User: The target is an NAD(P)H-hydrate epimerase from Alkalibacterium, possibly a single domain of it, and the binder is an 86-residue minibinder.

Target sequence: MIDGLSSQTIKAIDTFTIDTIGIPSMVLMERAALAVVEKILADETDELKSYGIVCGTGNNGADGLAIGRLLVQTGKTVTLYVVGDTQRASKEFKQQLKIVKNLNLDIKTFDTVATEFEGDVVIDALFGIGLDRNVEGSYRLAITSINASKGKIIALDVPSGLSANTGQVLGIAVEAEETYTIGFMKKGFGHKGAKSYTGTVTVLDIGYPAPHFFEDIIKKEQTNGESL

Starting binder: MEFEKGGLRVRVEATRRGERVKVVARAVDEEGNKYLVAFFIPLEYLDDLERAVKRQEPQALSEFEREVVVEIIRLVMAHAEEIRAQ

Predicted complex (target, then binder):
């Protein structure tokens, strides 16, 4: 039995849920953001009133934007930091960006100069399971700045820079105190050194269909990943 | 905490976070260029320089930054009792 799923299997389950079952991607994203905010509020002390959310331009960043919107609605102070080229952003990121702009949330573009991200909590929403090469450039600076931040570091889905498949650091990685991982445990989190980057891992249910609907996808993972 | 090495003036902050120490170092060279290094050291490594330095190698630090990182870790270890008491 494997302790977690590969990024390939998780993507296949996600694609199956959207394309075959028919739950729209933005619905899954809203459920993910609600689950994260519910976890945050359940763990909350009165001292945690401000949040910095560091968003890449893929779907992990889009989740970050949605989380920020929902946190503002609960009365938290939120600053959204966007890292990367918004013109090359995912469809979901662009839609979430439009939403937060229409609601006049505090949005800042990350400069290439090292900075501290503000907040009692800093949420890493740079990369999820899609990272497959070493982190370089402005993203490396963003990860350094997250690690340097004074607030509590929470990684969304996967600590940015950590491989979801192997648990190895890809150039540089966020060293989170907690990781709120979406839907499924990641195969890489079973790697001996991964806990130093993930901190405490919480698996959040976001409403994927019952497992019997995607048993064949998981069987392919076990057959392909059956190991030594 | 502060030190100077290789033309850099370095300010180090070390904060206990559970069973780890968060280390943030900011440096400025003579030309005004700024540098930032941030990492965690497990509390159990605060008496073992080799182990603490080796933990940082996966982040592929440059030779110049390595010398500075080693000195940062030495400084943190010099204050281990204060950090453990936080």
């Amino acid at each position: 039995m494997i302790d977690g799923l590969s990024s390939q299997t998780i993507k296949a389950i996600d694609t199956f849920t959207i394309d075959t079952i028919g739950i729209p991607s933005m619905v899954l994203m809203e459920r993910a953001a609600l689950a994260v905010v519910e976890k945050i509020l359940a763990d909350e002390t009165d001292e945690l009133k401000s949040y910095g959310i560091v968003c890449g331009t893929g779907n992990n960043g889009a989740d970050g934007l949605a989380i920020g919107r929902l946190l503002v609605q609960t009365g938290k102070t939120v600053t959204l930091y966007v890292v990367g080229d918004t013109q090359r952003a995912s469809k979901e990121f662009k839609q979430q960006l439009k939403i937060v702009k229409n609601l006049n949330l505090d949005i800042k573009t990350f400069d290439t100069v090292a900075t501290e991200f503000e907040g009692d909590v800093v949420i890493d929403a740079l990369f999820g399971i899609g990272l497959d090469r070493n982190v370089e450039g402005s993203y490396r600076l963003a990860i350094t700045s997250i690690n340097a931040s004074k607030g509590k570091i929470i990684a969304l889905d996967v600590p940015s820079g950590l491989s979801a498949n192997t648990g190895q650091v890809l150039g540089i990685a966020v060293e989170a105190e907690e990781t709120y991982t979406i839907g499924f445990m990641k195969k890489g989190f079973g790697h001996k050194g991964a806990k130093s980057y993930t901190g405490t891992v919480t698996v959040l249910d976001i409403g994927y269909p019952a497992p019997h609907f995607f048993e064949d996808i998981i069987k392919k993972e076990q057959t392909n990943g059956e190991s030594l | 905490m502060e030190f100077e090495k290789g033309g850099l003036r370095v300010r180090v902050e070390a904060t206990r976070r559970g069973e780890r120490v968060k280390v943030v170092a900011r440096a400025v060279d003579e030309e005004g260029n700024k540098y930032l290094v941030a990492f965690f050291i497990p509390l159990e490594y605060l008496d073992d320089l080799e182990r603490a330095v080796k933990r940082q190698e996966p982040q592929a630090l440059s030779e110049f930054e390595r010398e500075v990182v080693v000195e940062i870790i030495r400084l943190v270890m010099a204050h281990a009792e204060e950090i453990r008491a936080q």

Where do they meet?

Model: The site spans the target helix carrying T144 and A148, neighboring loops with acidic E116, E175 and E177, and the region around S196. The binder covers it with a sheet and an adjacent helix. All structures and binding effects here are model predictions, not experimental results. Every target residue discussed is numbered above 100; lower numbers belong to the binder.

User: What do K34->P and L61->P do in the first round?

Model: The design ranks higher and becomes the incumbent, the base for further mutations. Neither original residue touches the target consistently, whereas P34 rests against target V113 and loop residue P61 against R140. The F40 backbone also gains a hydrogen bond to E175, and R55 one to S196. Proline may supply both nonpolar surface and rigidity, though neither mutation is tested alone.

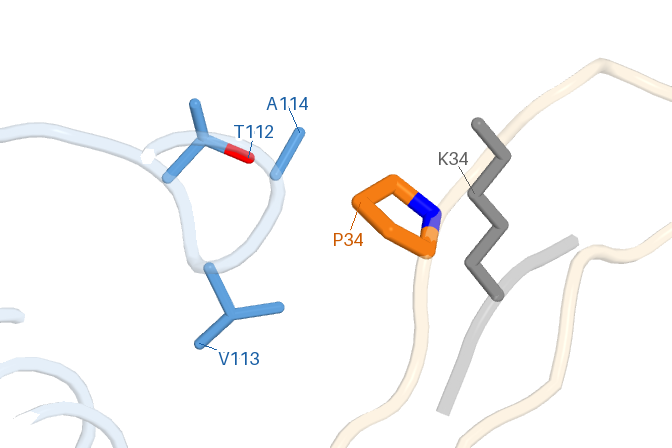
K34->P near target T112, V113 and A114, with the old side chain gray, the new one orange and target residues blue. Throughout, dashed lines are the polar contacts of just the one model drawn; a bond that most other predictions lack is treated as absent in the text.

User: What about L36->I with R55->S?

Model: Computed binding goes down, so the incumbent stays. On strand 4, isoleucine keeps leucine's contacts with T144 and A148 but misses V113 and S145. In helix 1, serine gives up arginine's salt bridge to E175 and hydrogen bond to S196. Both replacements probably lack the necessary reach.

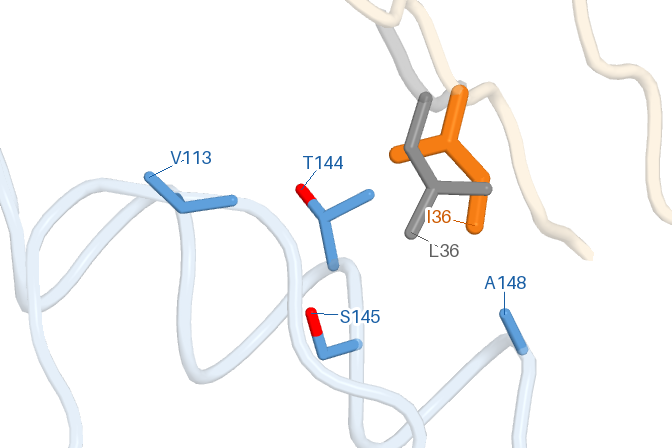
L36->I beside target V113, T144, S145 and A148.

User: And R26->Y, P61->N and E65->Q?

Model: This combination underperforms in silico. Salt bridges from R26 on strand 3 to E116 and from E65 in helix 2 to R140 disappear, as does proline's contact with R140. The neutral replacements make no lasting contacts, suggesting that charge pairing is useful here.

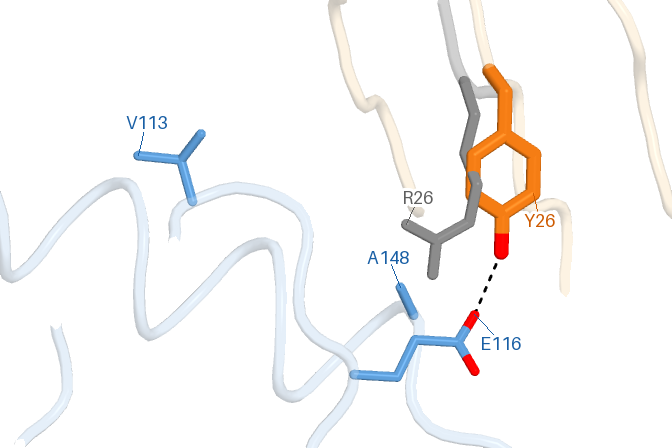
R26->Y with target V113, E116 and A148.

User: How do K22->N, V37->Y and F64->Q fare?

Model: They are computed to be favorable and join the incumbent. On strand 3, N22 hydrogen-bonds to the backbone of N147, where lysine reaches that of S149. R17 trades its bond to the K150 backbone for bonds to S149 and G151, and A38 gains contact with T144. Position 37 still only grazes T144 and position 64 has no consistent partner, so the gain cannot be assigned to one mutation.

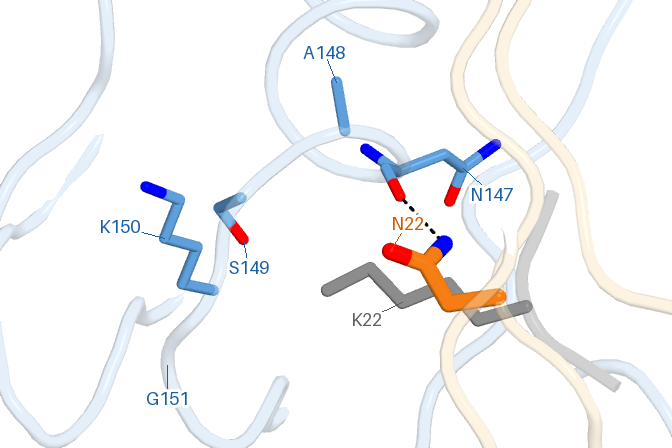
K22->N alongside target residues N147 through G151.

User: What happens with A38->S and F40->M?

Model: The design ranks far lower, and its placement on the target is too uncertain to read new contacts. In the incumbent, these strand 4 residues lie against the target, A38 on T144, N147 and A148, and F40 on I153 and E175. Burying a hydroxyl or exchanging a rigid ring for a flexible chain could spoil that fit.

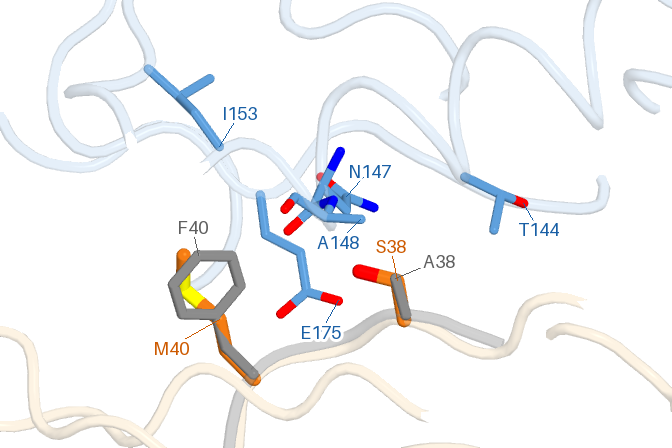
A38->S and F40->M with target T144, N147, A148, I153 and E175.

User: What about D47->G and A60->L?

Model: Computed binding goes up, and both loop mutations are carried forward. Their own contacts explain little: position 47 has no stable partner before or after, and L60 adds only a glancing touch on R140. Nearby Q59, however, gains contact with V169, which P58 loses, and hydrogen bonds to Y197 and the A173 backbone. The benefit may be indirect, through better seating of Q59.

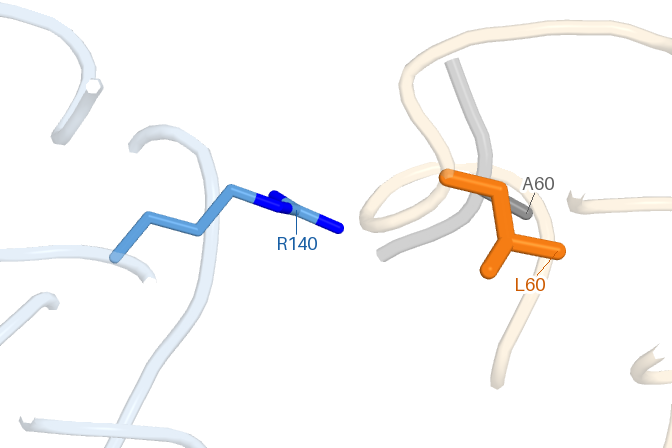
A60->L next to target R140.

User: And N22->F, P34->L and L60->Y?

Model: They underperform by a wide margin in silico, with no reliable bound arrangement. Phenylalanine cannot reproduce the asparagine side chain's hydrogen bond to N147, while the other mutations add bulk near V113 and R140. Any of them could be responsible.

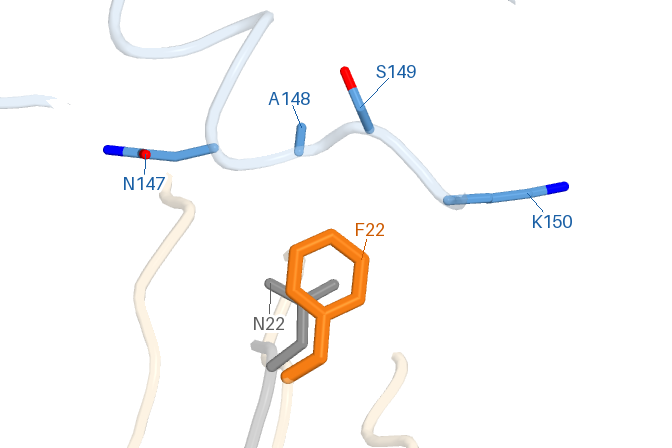
N22->F near target N147, A148, S149 and K150.

User: How does a round with Q59->R and E65->K turn out?

Model: It ranks lower. At position 59 in helix 1, arginine keeps the backbone hydrogen bond to R140 but loses glutamine's contacts with V169, I172, A173 and Y197. Lysine at 65 removes the salt bridge to R140, replacing a complementary charge with one that could repel it.

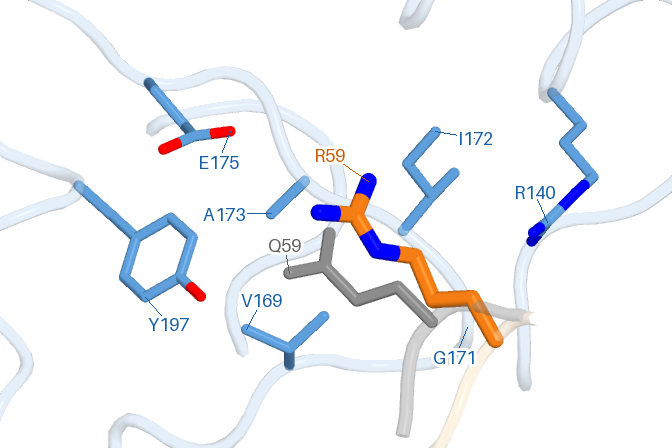
Q59->R among target R140, V169, I172, A173 and Y197.

User: What do R17->K and F39->Y do?

Model: The pair is computed to be unfavorable. On strand 2, lysine hydrogen-bonds to the target backbone from S149 to G151 but lacks arginine's salt bridge to E177. Arginine's broad, forked tip may be better at serving the loop and the acid together. Position 39 merely brushes E175 with either ring.

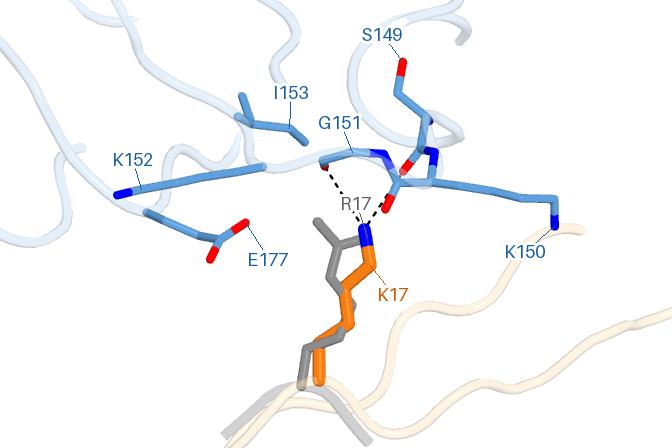
R17->K beside target S149, K150, G151 and E177.

User: And A38->V with Q56->A?

Model: Computed binding goes down sharply. Valine touches the same residues as alanine, yet L36 loses S145 and A148, and F40 loses I153. The branched side chain may prop the strand away from the target helix. A56 also gives up a faint contact with E175, and a new salt bridge from binder E13 to K150 does not rescue the design.

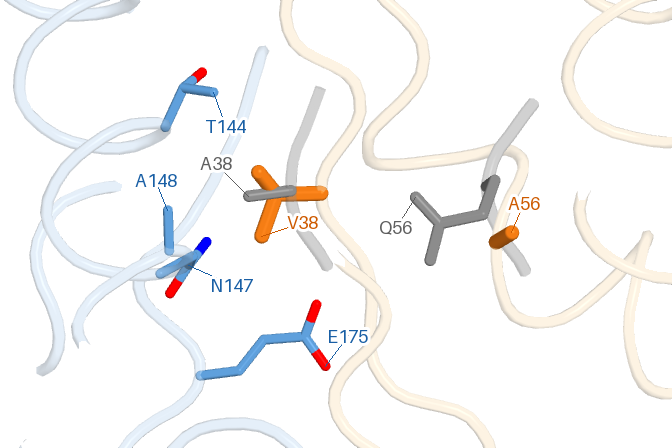
A38->V and Q56->A with target T144, N147, A148 and E175.

User: What about V24->L, L36->F and A38->Q?

Model: This design ranks far below the incumbent and cannot be placed with confidence. All three original residues gather around target A148, and every replacement is larger. Crowding is plausible, though there are no dependable new contacts to confirm it.

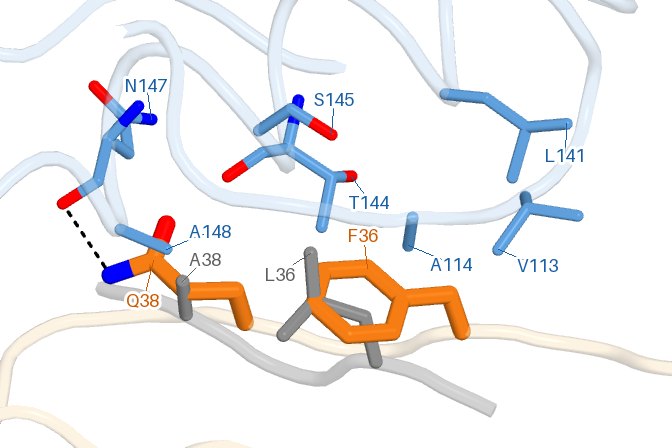
A38->Q and L36->F near target V113, T144, S145, N147 and A148.

User: How do R55->Q, Q59->H and P61->L compare?

Model: They underperform in silico. Q55 only skims S196 and Y197, without the E175 salt bridge or S196 hydrogen bond. H59 lies against V169, I172 and Y197 but loses glutamine's hydrogen bonds to A173 and Y197. L61 still meets R140, so the lost polar interactions seem the likelier cost.

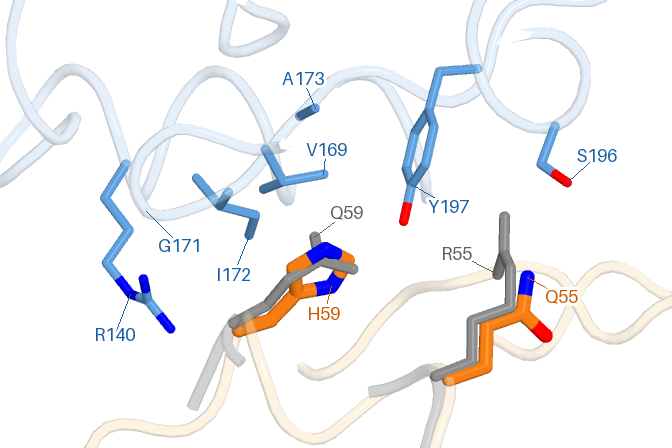
Q59->H and R55->Q among target V169, I172, A173, S196 and Y197.

User: What follows from R20->N and Q59->T?

Model: They are computed to be strongly unfavorable. On strand 3, N20 loses arginine's salt bridge to E177 and hydrogen bond to the E175 backbone. T59 retains only its backbone bond to R140, and packing thins at P34, L36 and A38. Since arginine, histidine and threonine all miss the A173 and Y197 hydrogen bonds, glutamine's length and amide appear well matched to that spot.

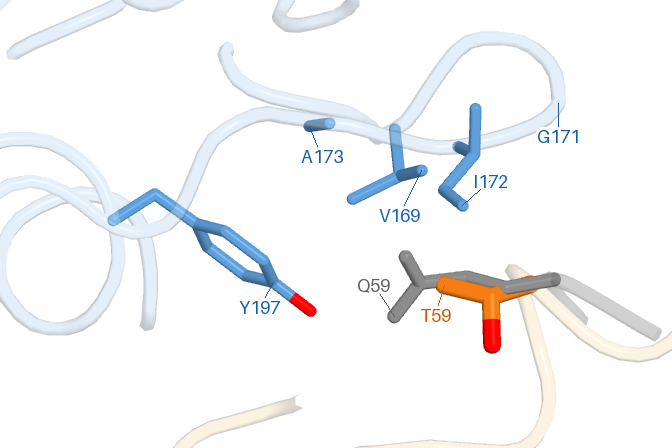
Q59->T with target V169, G171, I172, A173 and Y197.

User: And V24->Y, R55->K and Q56->H?

Model: Computed binding drops steeply, and no trustworthy pose emerges. Tyrosine may be too large for valine's place against A148. Lysine keeps the charge at 55 but might not engage both E175 and S196, while histidine replaces a glutamine that hardly meets E175. Their effects cannot be separated.

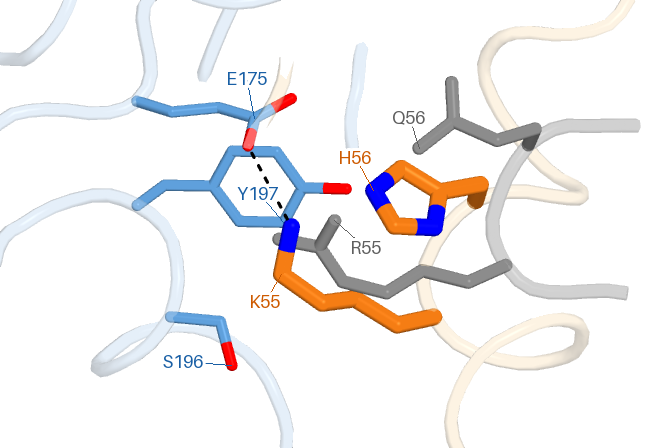
R55->K and Q56->H beside target E175, S196 and Y197.

User: What about V24->A, F40->N and E65->D?

Model: The design ranks lower. A24 still touches A148. N40 keeps the backbone bond to E175 and adds another hydrogen bond there, but loses the ring's contact with nonpolar I153. D65 keeps the negative charge without the R140 salt bridge, probably because aspartate is one carbon shorter.

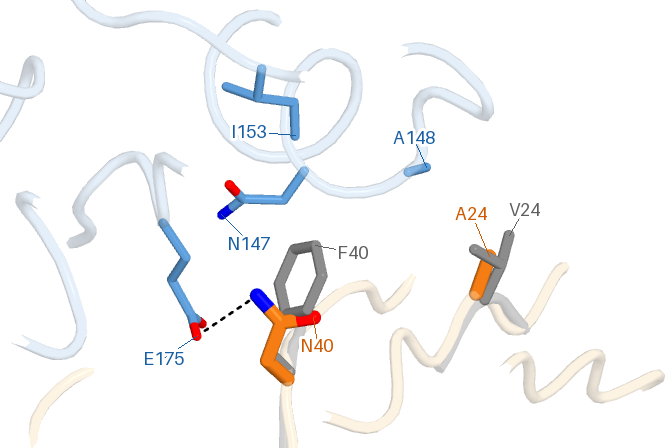
F40->N and V24->A near target N147, A148, I153 and E175.

User: How do V24->P and F40->V fare?

Model: They underperform heavily in silico. P24 still meets A148 and V40 still holds E175, but the I153 contact is gone. So are the hydrogen bonds from R17 to S149 and G151 and from N22 to N147. Proline lacks the backbone NH used in strand pairing, so it may distort the sheet that presents these residues.

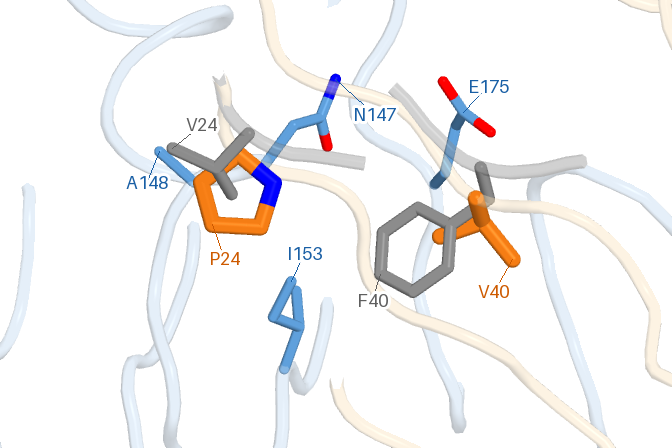
F40->V and V24->P with target N147, A148, I153 and E175.

User: And F40->R with E65->D?

Model: Computed binding goes down. R40 keeps contact with E175 and bonds to the N147 backbone but, like asparagine and valine, misses I153. D65 again fails to pair with R140, and R17 and R20 lose hydrogen bonds found in the incumbent. The new polar contacts apparently do not cover these losses.

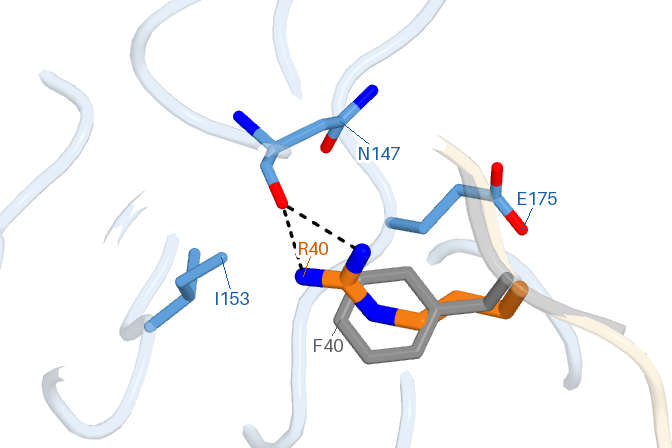
F40->R beside target N147, I153 and E175.

User: What do R26->L, L36->I and Q56->N do?

Model: The design ranks much lower. L26 cannot form the E116 salt bridge, I36 keeps only T144, and N56 loses the light touch on E175. Elsewhere, Q59 lets go of V169 and Y197, and E65 of R140. Isoleucine again covers less of the target than leucine, suggesting that the position of the branch matters.

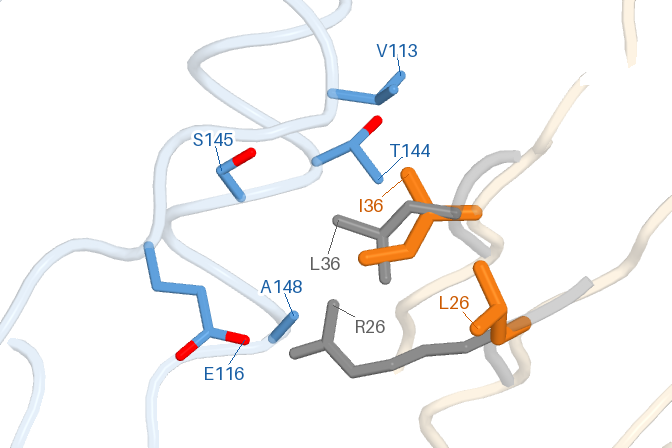
L36->I and R26->L near target V113, E116, T144, S145 and A148.

User: Which design is best overall?

Model: The incumbent from the sixth round, which ranks far higher than the start and has a confidently predicted interface. It carries K22->N, K34->P, V37->Y, D47->G, A60->L, L61->P and F64->Q.

Final binder: MEFEKGGLRVRVEATRRGERVNVVARAVDEEGNPYLYAFFIPLEYLGDLERAVKRQEPQLPSEQEREVVVEIIRLVMAHAEEIRAQ

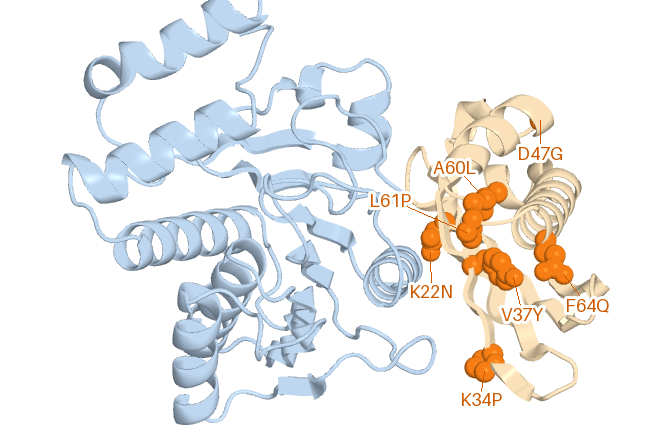
The whole final complex, with the target pale blue, the binder pale orange and side chains that differ from the start as orange spheres.

User: What does this target want from a binder?

Model: The predictions favor a closely fitted nonpolar center against the target's T144 to A148 helix: valine at binder position 24, leucine at 36 and a small alanine at 38, with phenylalanine at 40 reaching I153. Prolines at 34 and 61 add contact with V113 and R140.

Around that center, they favor long, complementary charges: R17 and R20 for target E177, R26 for E116, R55 for E175 and E65 for R140. Amides supply hydrogen bonds, from N22 to the N147 backbone and from Q59 to Y197 and the A173 backbone.

Because every round combines mutations, these individual preferences are inferences. Taken together, the predictions argue against extra bulk around A148, proline at 24, losing the ring at 40, replacing Q59, and shortening, neutralizing or reversing the side chains that form salt bridges.